Nanobody design against a heavy metal transporter

The target was a heavy metal transporter, possibly a single domain of it: MVVLDVSGIGCGSCVGKITRAIQALDDNATVSVDRSTGKVSVESSENAEQLRKAVEAVGFPSKISH

The starting nanobody, numbered sequentially rather than by an antibody scheme: QVQLVESGGGLVQAGGSLRLSCAASGRTFKIIMMGWFRQAPGKEREFVAVVYGNIDGTDYAHSVKGRFTISRDNAKNTVYLQMNSLKPEDTAVYYCAVLLLEGGRVTETYWGQGTQVTVSS

The predicted pose of the binder on its target:
């Protein structure tokens, strides 16, 4: 499981956008977004860096959480 | 390497329409997503629209929903942005952005050189 710290999650439509960006990379991915903390949890065959790039590509700067 | 060729910008009166195009060419690649960002003078670059490669779906910035339509032609690896009901606030340099798989790896985001859109009253 990969956790991303995502900036700028301010609305409900942001959750869908982040989810779709990750699923565009891995259509079997499971995505959970915690809007209160900005944490995005991903179960995917893709590594953390690739998931981070997909989220950034739709306008959400992010970092890999440890 | 992938090259992006943007076209379709220009000067238009408020209420008018423009269609932007961005063609991706280069070595063999699989497109994850293609989209558009814009940057007005003195502002941060902002997301406009995206179309996804592996799933049906598009996303838009709230400010352009209902006025702009993104589409793609998979045979040409080209994304289009149809911009209707243009407002002076849409004036910006519009950048094509592409995220790809090359050799099984997600690339850095590729950016076009930008095309100017100017909407006058």
């Amino acid at each position: 499981m990969v956790v991303l710290d995502v900036s700028g999650i301010g609305c409900g439509s942001c959750v869908g956008k982040i989810t779709r960006a990750i699923q565009a990379l891995d259509d079997n991915a499971t995505v959970s977004v915690d809007r209160s903390t900005g944490k995005v949890s991903v179960e995917s065959s893709e590594n953390a860096e690739q998931l981070r790039k997909a989220v950034e590509a739709v306008g959400f700067p992010s970092k890999i959480s440890h | 390497q992938v090259q992006l060729v943007e076209s379709g910008g220009g000067l238009v009166q408020a209420g008018g329409s423009l269609r932007l195009s961005c063609a991706a060419s280069g070595r063999t690649f699989k497109i994850i997503m293609m989209g558009w960002f814009r940057q007005a003078p003195g502002k941060e670059r902002e997301f406009v629209a995206v179309v996804y490669g592996n799933i049906d779906g598009t996303d838009y910035a709230h400010s352009v929903k209902g006025r702009f339509t993104i589409s793609r032609d998979n045979a040409k690896n080209t994304v289009y942005l149809q911009m209707n009901s243009l407002k002076p606030e849409d004036t910006a340099v519009y950048y094509c952005a592409v995220l790809l798989l090359e050799g099984g790896r997600v690339t850095e985001t590729y950016w076009g050189q930008g095309t100017q859109v100017t909407v006058s009253s």

All structures and binding outcomes here came from computation, not experiment.

The first design made the edit Arg105→Glu in the binder's CDR3, where arginine only grazed the target's Gln50. The edit was likely a wash. Glutamate grazed the same residue, so the reversed charge apparently found nothing to act on. The starting design remained the reference, against which edits were compared.

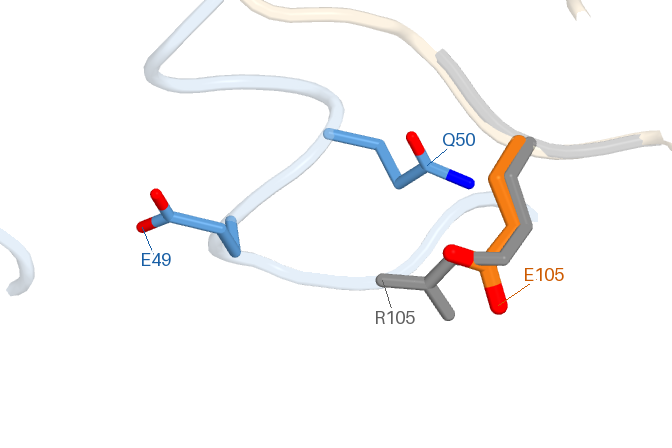
Arg105→Glu near the target's Glu49 and Gln50, with the old side chain gray, the new one orange and target residues blue. Here and below, any dashes link polar atoms that lie close in one sampled model; some don't hold up in repeat predictions, and the text doesn't count them.

Leu101→Arg replaced a CDR3 leucine that lightly brushed the target's Leu25. As a result, predicted affinity was gained. Arginine formed a salt bridge with the target's Glu46, probably because its long, positive side chain could reach an acidic loop that offered leucine nothing. This design became the reference.

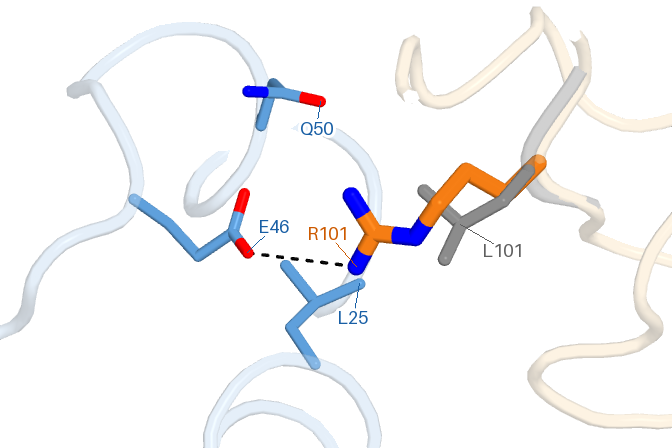
Leu101→Arg with the target's Leu25, Glu46 and Gln50.

Next came Met33→Ile + Asn54→Lys. In CDR1, Met33 lay against the target's Ala21 and Ala54; in CDR2, Asn54 hydrogen-bonded to the target backbone at Gln23 and Ala24. The variant was expected to bind about as strongly as the reference. Isoleucine kept Ala21 and traded Ala54 for Val58, while lysine found no lasting partner. Gains and losses may have cancelled, and the reference stood.

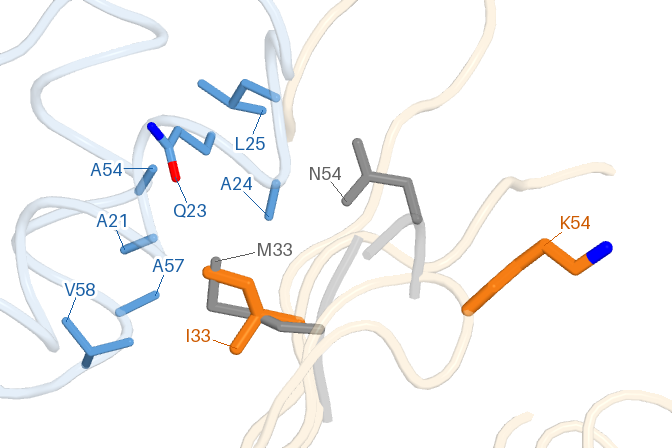
Met33→Ile + Asn54→Lys with target residues including Ala21, Gln23, Ala24, Ala54 and Val58.

Gly53→Ile + Arg105→Glu changed a CDR2 glycine that made no regular contact and an arginine that now sat near the like-charged Lys53 of the target. With both in place, the binder was predicted to bind better. Glu105 hydrogen-bonded to the target's Gln50, and the binder's Phe37 and Tyr52 gained contact with Val58, although Ile53 itself stayed off the target. Relief of repulsion or a reshaped CDR2 could have helped, but Glu105 had been neutral earlier and neither edit can be credited alone. Both entered the reference.

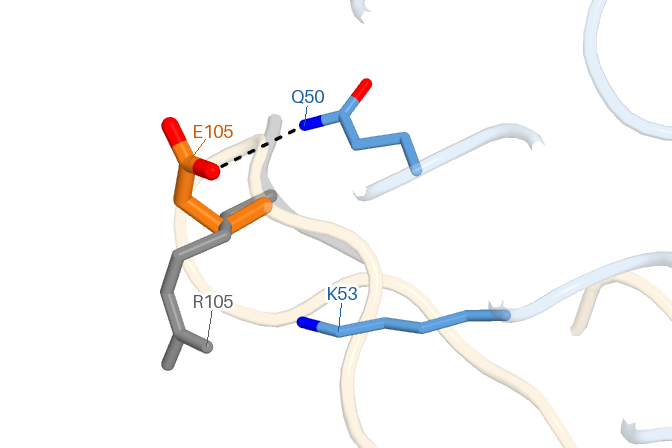
Arg105→Glu with the target's Gln50 and Lys53.

Tyr52→Thr + Val106→Ile altered two well-engaged residues. The CDR2 tyrosine covered the target's Arg20, Ala21, Ala24 and Val58, while the CDR3 valine met Leu25, Gln50 and Lys53. Predicted binding afterward was much weaker. Isoleucine preserved valine's contacts, including a backbone hydrogen bond to Lys53, but threonine reached only Ala24. Losing the broad aromatic ring was the likelier cause, and the pair was dropped.

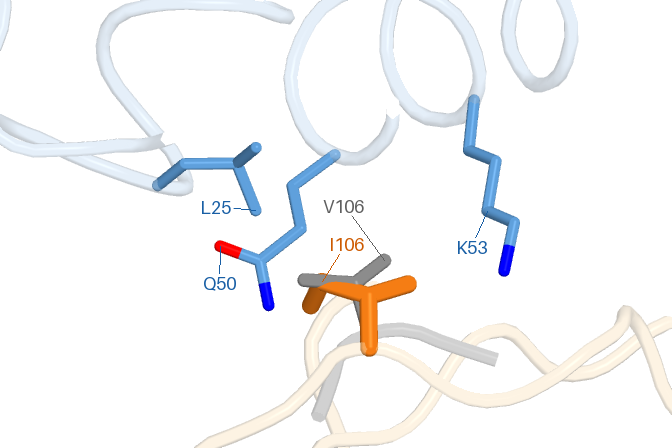
Val106→Ile with the target's Leu25, Gln50 and Lys53.

In Asn54→Leu + Ile55→Tyr, both in CDR2, the asparagine had by now only skimmed the target's Gln23 and Ala24, and the isoleucine had rested on Arg20 and Gln23. The pair was likely a setback. Leucine hardly engaged Ala24, while tyrosine touched it and hydrogen-bonded to the Arg20 backbone. That bond may not have repaid the packing isoleucine had supplied, and neither edit was kept.

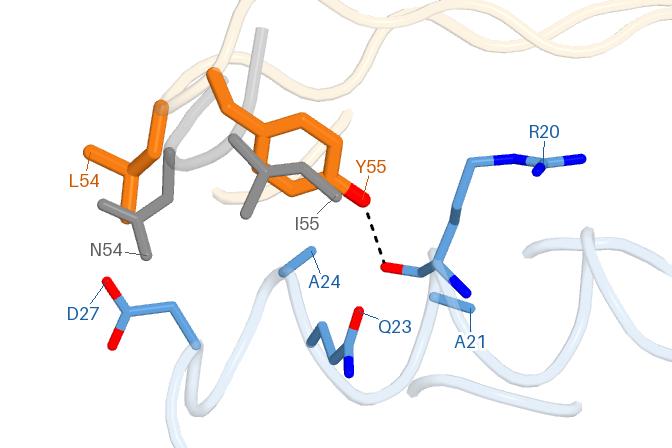
Asn54→Leu + Ile55→Tyr with the target's Arg20, Ala21, Gln23, Ala24 and Asp27.

Tyr52→Gly + Ile55→Ala changed the CDR2 side chains that together covered the target helix from Arg20 to Ala24. Predicted affinity fell steeply as a result, and the binder could not be placed reliably on the target. No new contacts could be read, but glycine and alanine presumably left too little surface to bury against the helix. The reference was unchanged.

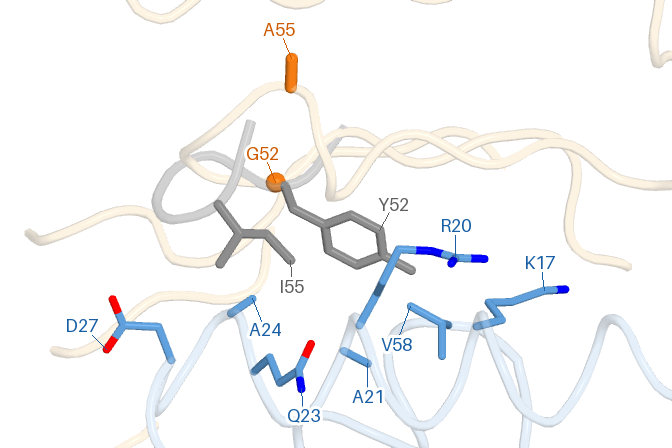
Tyr52→Gly + Ile55→Ala laid onto the earlier design's pose, near the target's Arg20, Ala21, Gln23, Ala24 and Val58.

Val50→Lys + Tyr52→Trp + Leu99→Tyr + Glu105→Ser spanned CDR2 and CDR3. Val50 grazed the target's Val58, Tyr52 spread over Arg20, Ala21, Ala24 and Val58, Leu99 contacted Lys53, Ala54 and Ala57, and Glu105 hydrogen-bonded to Gln50. The variant was predicted to bind far less strongly, and its bound arrangement was uncertain. Larger rings and a charge beside Val58 may have disrupted a close nonpolar fit, though no single edit could be blamed. All were discarded.

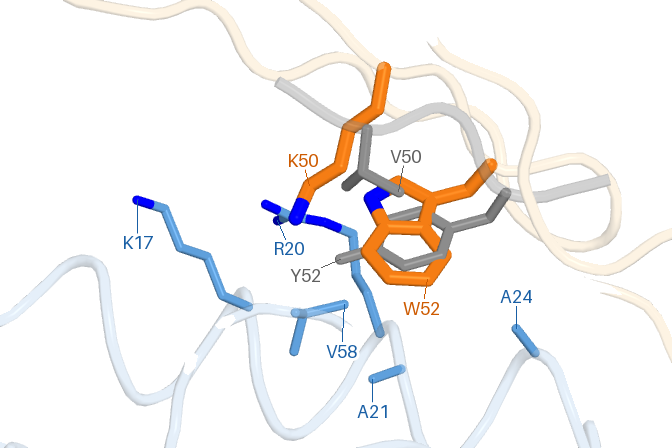
Val50→Lys + Tyr52→Trp with the target's Lys17, Arg20, Ala21, Ala24 and Val58.

Ile55→Pro + Arg101→Ser replaced the isoleucine lying on the target's Arg20 and Gln23 and the arginine that bridged to Glu46 and hydrogen-bonded to the Leu25 backbone. With these edits, the binder was expected to bind much worse. Neither new residue held on to the target. Serine lacked arginine's reach and charge, and proline may also have distorted CDR2, so two separate anchors seem to have gone at once. The reference stayed.

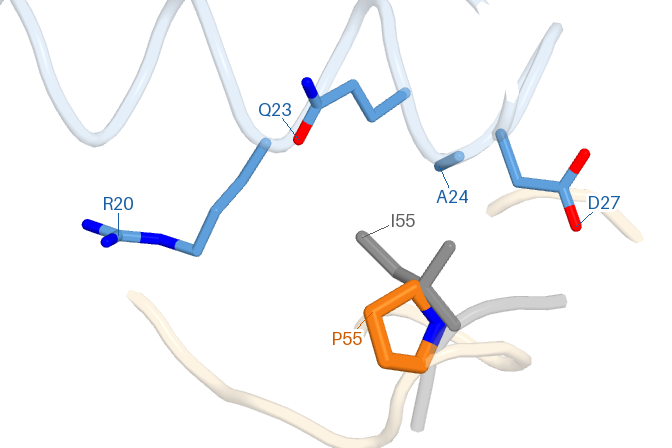
Ile55→Pro with the target's Arg20, Gln23, Ala24 and Asp27.

Thr107→Asp + Glu108→Phe lay late in CDR3. Threonine just touched the target's Lys53, and glutamate formed a salt bridge with Arg52 while sitting near the like-charged Glu49. Modelled binding afterward was weaker. Aspartate remained marginal, and phenylalanine settled against the target's Glu56 and Ala57. The new packing perhaps failed to offset the lost salt bridge and the contacts that the binder's Phe37 and Phe47 gave up with Val58 and Lys17. The edits were set aside.

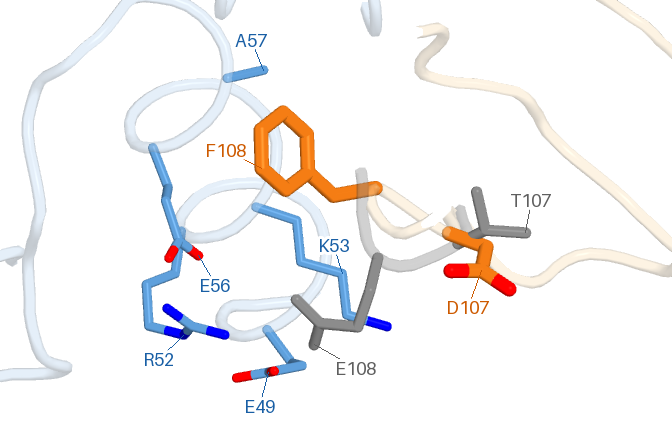
Thr107→Asp + Glu108→Phe with the target's Glu49, Arg52, Lys53, Glu56 and Ala57.

Asp59→Gln changed a CDR2 residue that leaned on the target's Lys17 and formed a salt bridge with Arg20. It was likely a major setback. Glutamine still met Lys17, but the salt bridge disappeared. Because the edit came alone, it gave good reason to infer that this basic patch favored a negative charge, which a neutral amide could not supply. Aspartate was retained.

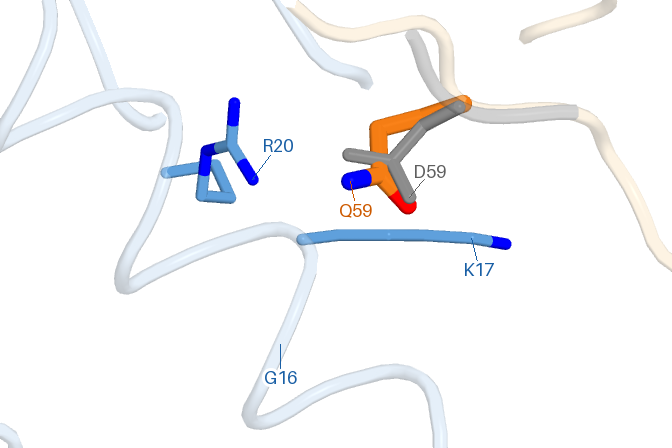
Asp59→Gln with the target's Gly16, Lys17 and Arg20.

Asp59→Asn + Leu99→Phe altered the same partner of the target's Lys17 and Arg20, along with the CDR3 leucine nestled against Lys53, Ala54 and Ala57. A great deal of predicted affinity was lost, and no dependable complex emerged. Asparagine has nearly aspartate's shape without its charge, so the result fitted a need for an acid there. Phenylalanine may also have crowded the helix. Neither edit was adopted.

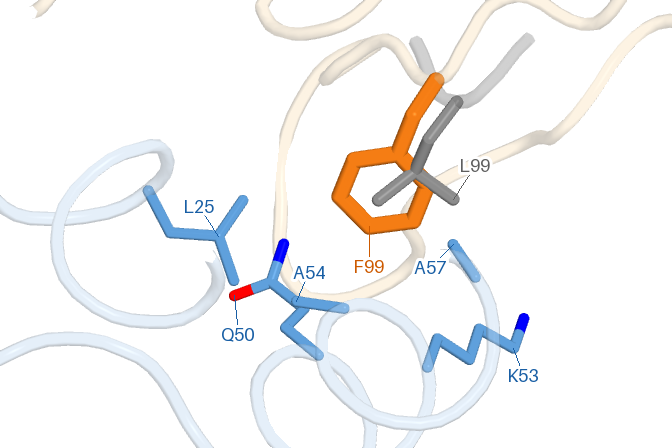
Leu99→Phe with the target's Leu25, Gln50, Lys53, Ala54 and Ala57.

Asp59→Lys + Leu99→Lys again replaced the binder's bridge to Arg20 and its leucine beside Lys53, Ala54 and Ala57. The variant was computed to bind much less strongly, and its position on the target was unresolved. Each lysine would have faced positively charged target residues, making repulsion a reasonable explanation, though their effects could not be separated. The reference held.

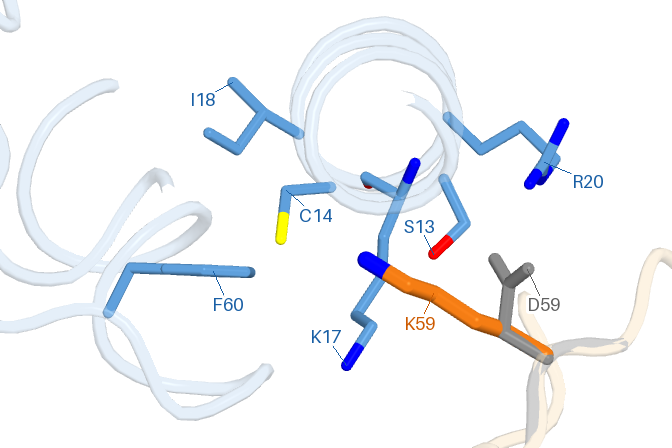
Asp59→Lys laid onto the earlier design's pose, near target residues including Lys17 and Arg20.

In Tyr52→His + Thr58→Ala + Leu99→Ser + Thr107→Phe, the tyrosine and leucine had made their broad contacts with the target helices, while Thr58 in CDR2 and Thr107 in CDR3 had only brushed Arg20 and Lys53, respectively. So edited, the binder was predicted to bind far worse. Phe107 engaged the target's Leu25, Lys53, Ala54 and Ala57, but histidine kept only Arg20, serine scarcely reached Ala57 and alanine lost touch. One well-placed ring apparently could not make up for the packing lost elsewhere, and the design was rejected.

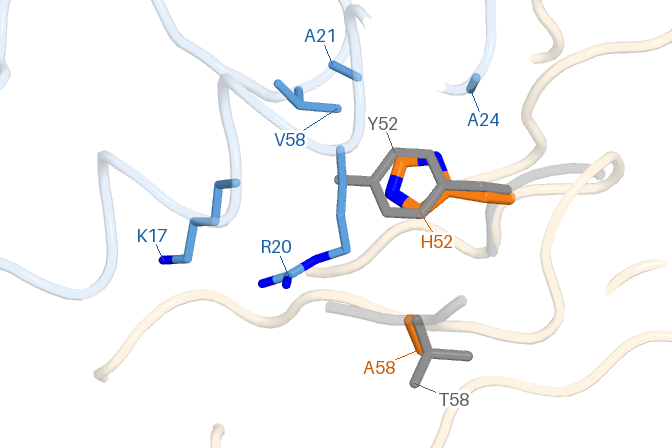
Tyr52→His + Thr58→Ala with the target's Lys17, Arg20, Ala21, Ala24 and Val58.

Thr28→Asn + Met33→Ile + Asn54→Lys + Ile55→Leu spanned CDR1 and CDR2. Thr28 stood clear of the target, Met33 touched its Ala21, Asn54 skimmed Gln23 and Ala24, and Ile55 rested on Arg20 and Gln23. Predicted binding afterward was stronger. Ile33 added Ala24 and Val58, Leu55 added Ala24, Lys54 formed a salt bridge with the target's Asp27, and Asn28 made no contact. The edits at 33 and 54 had been neutral as a pair on an earlier reference, so the fuller packing and new charge pair may have depended on neighboring changes. All four entered the reference.

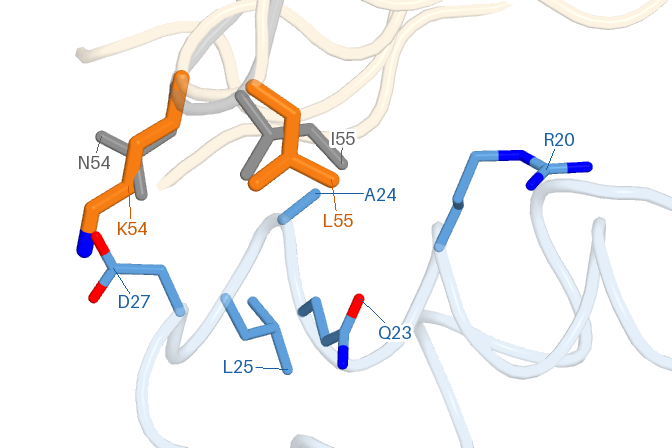
Asn54→Lys + Ile55→Leu with the target's Arg20, Gln23, Ala24, Leu25 and Asp27.

Lys30→Arg changed a CDR1 residue with no persistent partner on the target. It was likely a wash. Arginine found no partner either, as might be expected of a swap that kept the charge and lay outside the interface. The reference kept lysine.

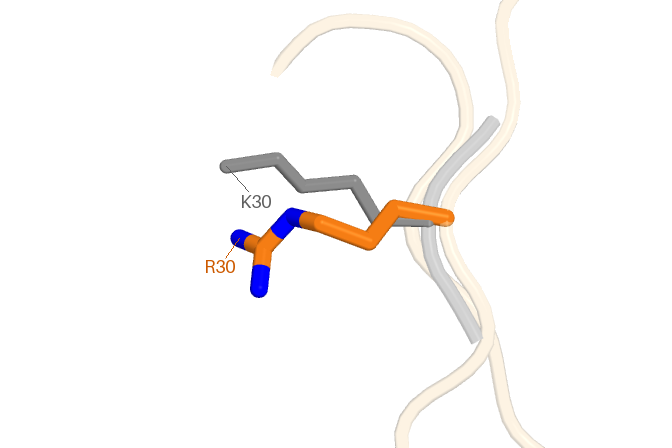
Lys30→Arg, with no target residue close enough to be drawn.

Leu100→Ala changed a CDR3 leucine that did not regularly touch the target. Predicted affinity was neither gained nor lost. Alanine also stayed out of contact, suggesting that this side chain contributed little despite lying between the interface residues Leu99 and Arg101. The edit was not carried forward.

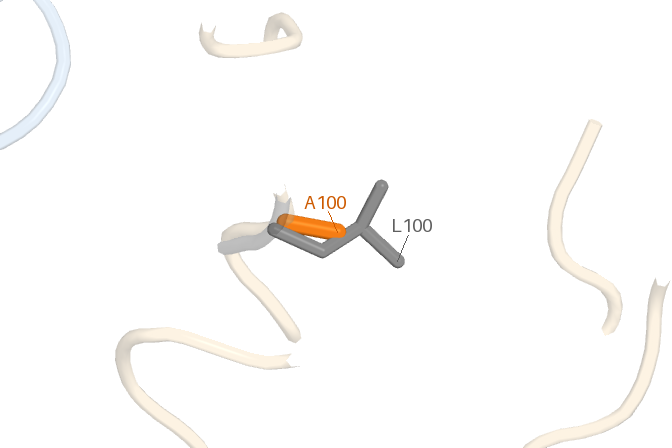
Leu100→Ala, with no target residue near enough to show.

Lys54→Arg + Thr107→Ser replaced the lysine paired with the target's Asp27 and the threonine grazing Lys53. The variant was expected to bind about as strongly as the reference. Arginine kept the salt bridge and added a hydrogen bond to the target's Leu25 backbone, while serine remained peripheral. Either basic side chain seemed able to serve Asp27, and the reference was left as it was.

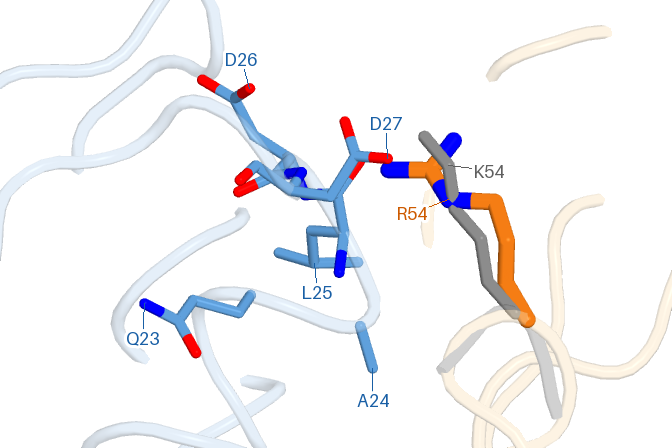
Lys54→Arg with the target's Gln23, Ala24, Leu25, Asp26 and Asp27.

The best design overall carried Thr28→Asn + Met33→Ile + Gly53→Ile + Asn54→Lys + Ile55→Leu + Leu101→Arg + Arg105→Glu. It was predicted to bind far better than the start, with a confidently modelled interface.

Its sequence was: QVQLVESGGGLVQAGGSLRLSCAASGRNFKIIIMGWFRQAPGKEREFVAVVYIKLDGTDYAHSVKGRFTISRDNAKNTVYLQMNSLKPEDTAVYYCAVLLREGGEVTETYWGQGTQVTVSS

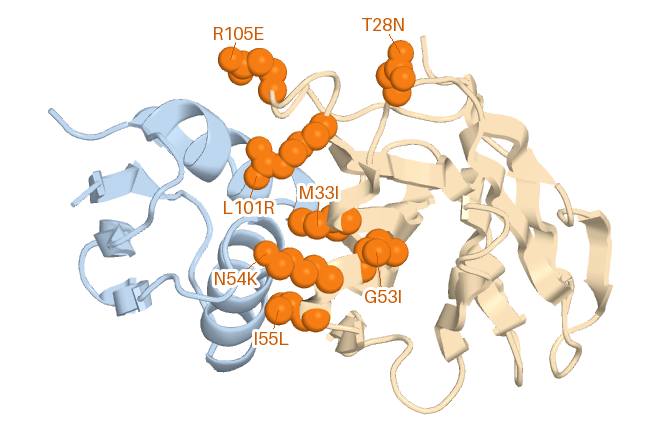
The whole final complex, with the target pale blue, the binder pale orange and side chains that differ from the start as orange spheres.

The predictions favored a close nonpolar fit over the target's helices, around Ala21, Ala24, Leu25, Ala54, Ala57 and Val58. The binder supplied it with tyrosine at 52 and medium-sized aliphatic side chains at 32, 33, 55 and 99, supported by Val106 and the framework's Phe37 and Phe47. Around that core they favored complementary charges: aspartate at 59 for the target's Lys17 and Arg20, and arginine at 101 for Glu46, both backed by single edits. With less certainty, they also favored lysine or arginine at 54 for Asp27 and glutamate at 108 near Arg52.

The clearest thing to avoid was removing the negative charge at binder position 59. Every design that replaced Tyr52 or Leu99, or put alanine or proline at 55, was also predicted to bind far worse, although each carried other edits. Positions 30 and 100, away from the target, tolerated the edits tried but offered no predicted gain.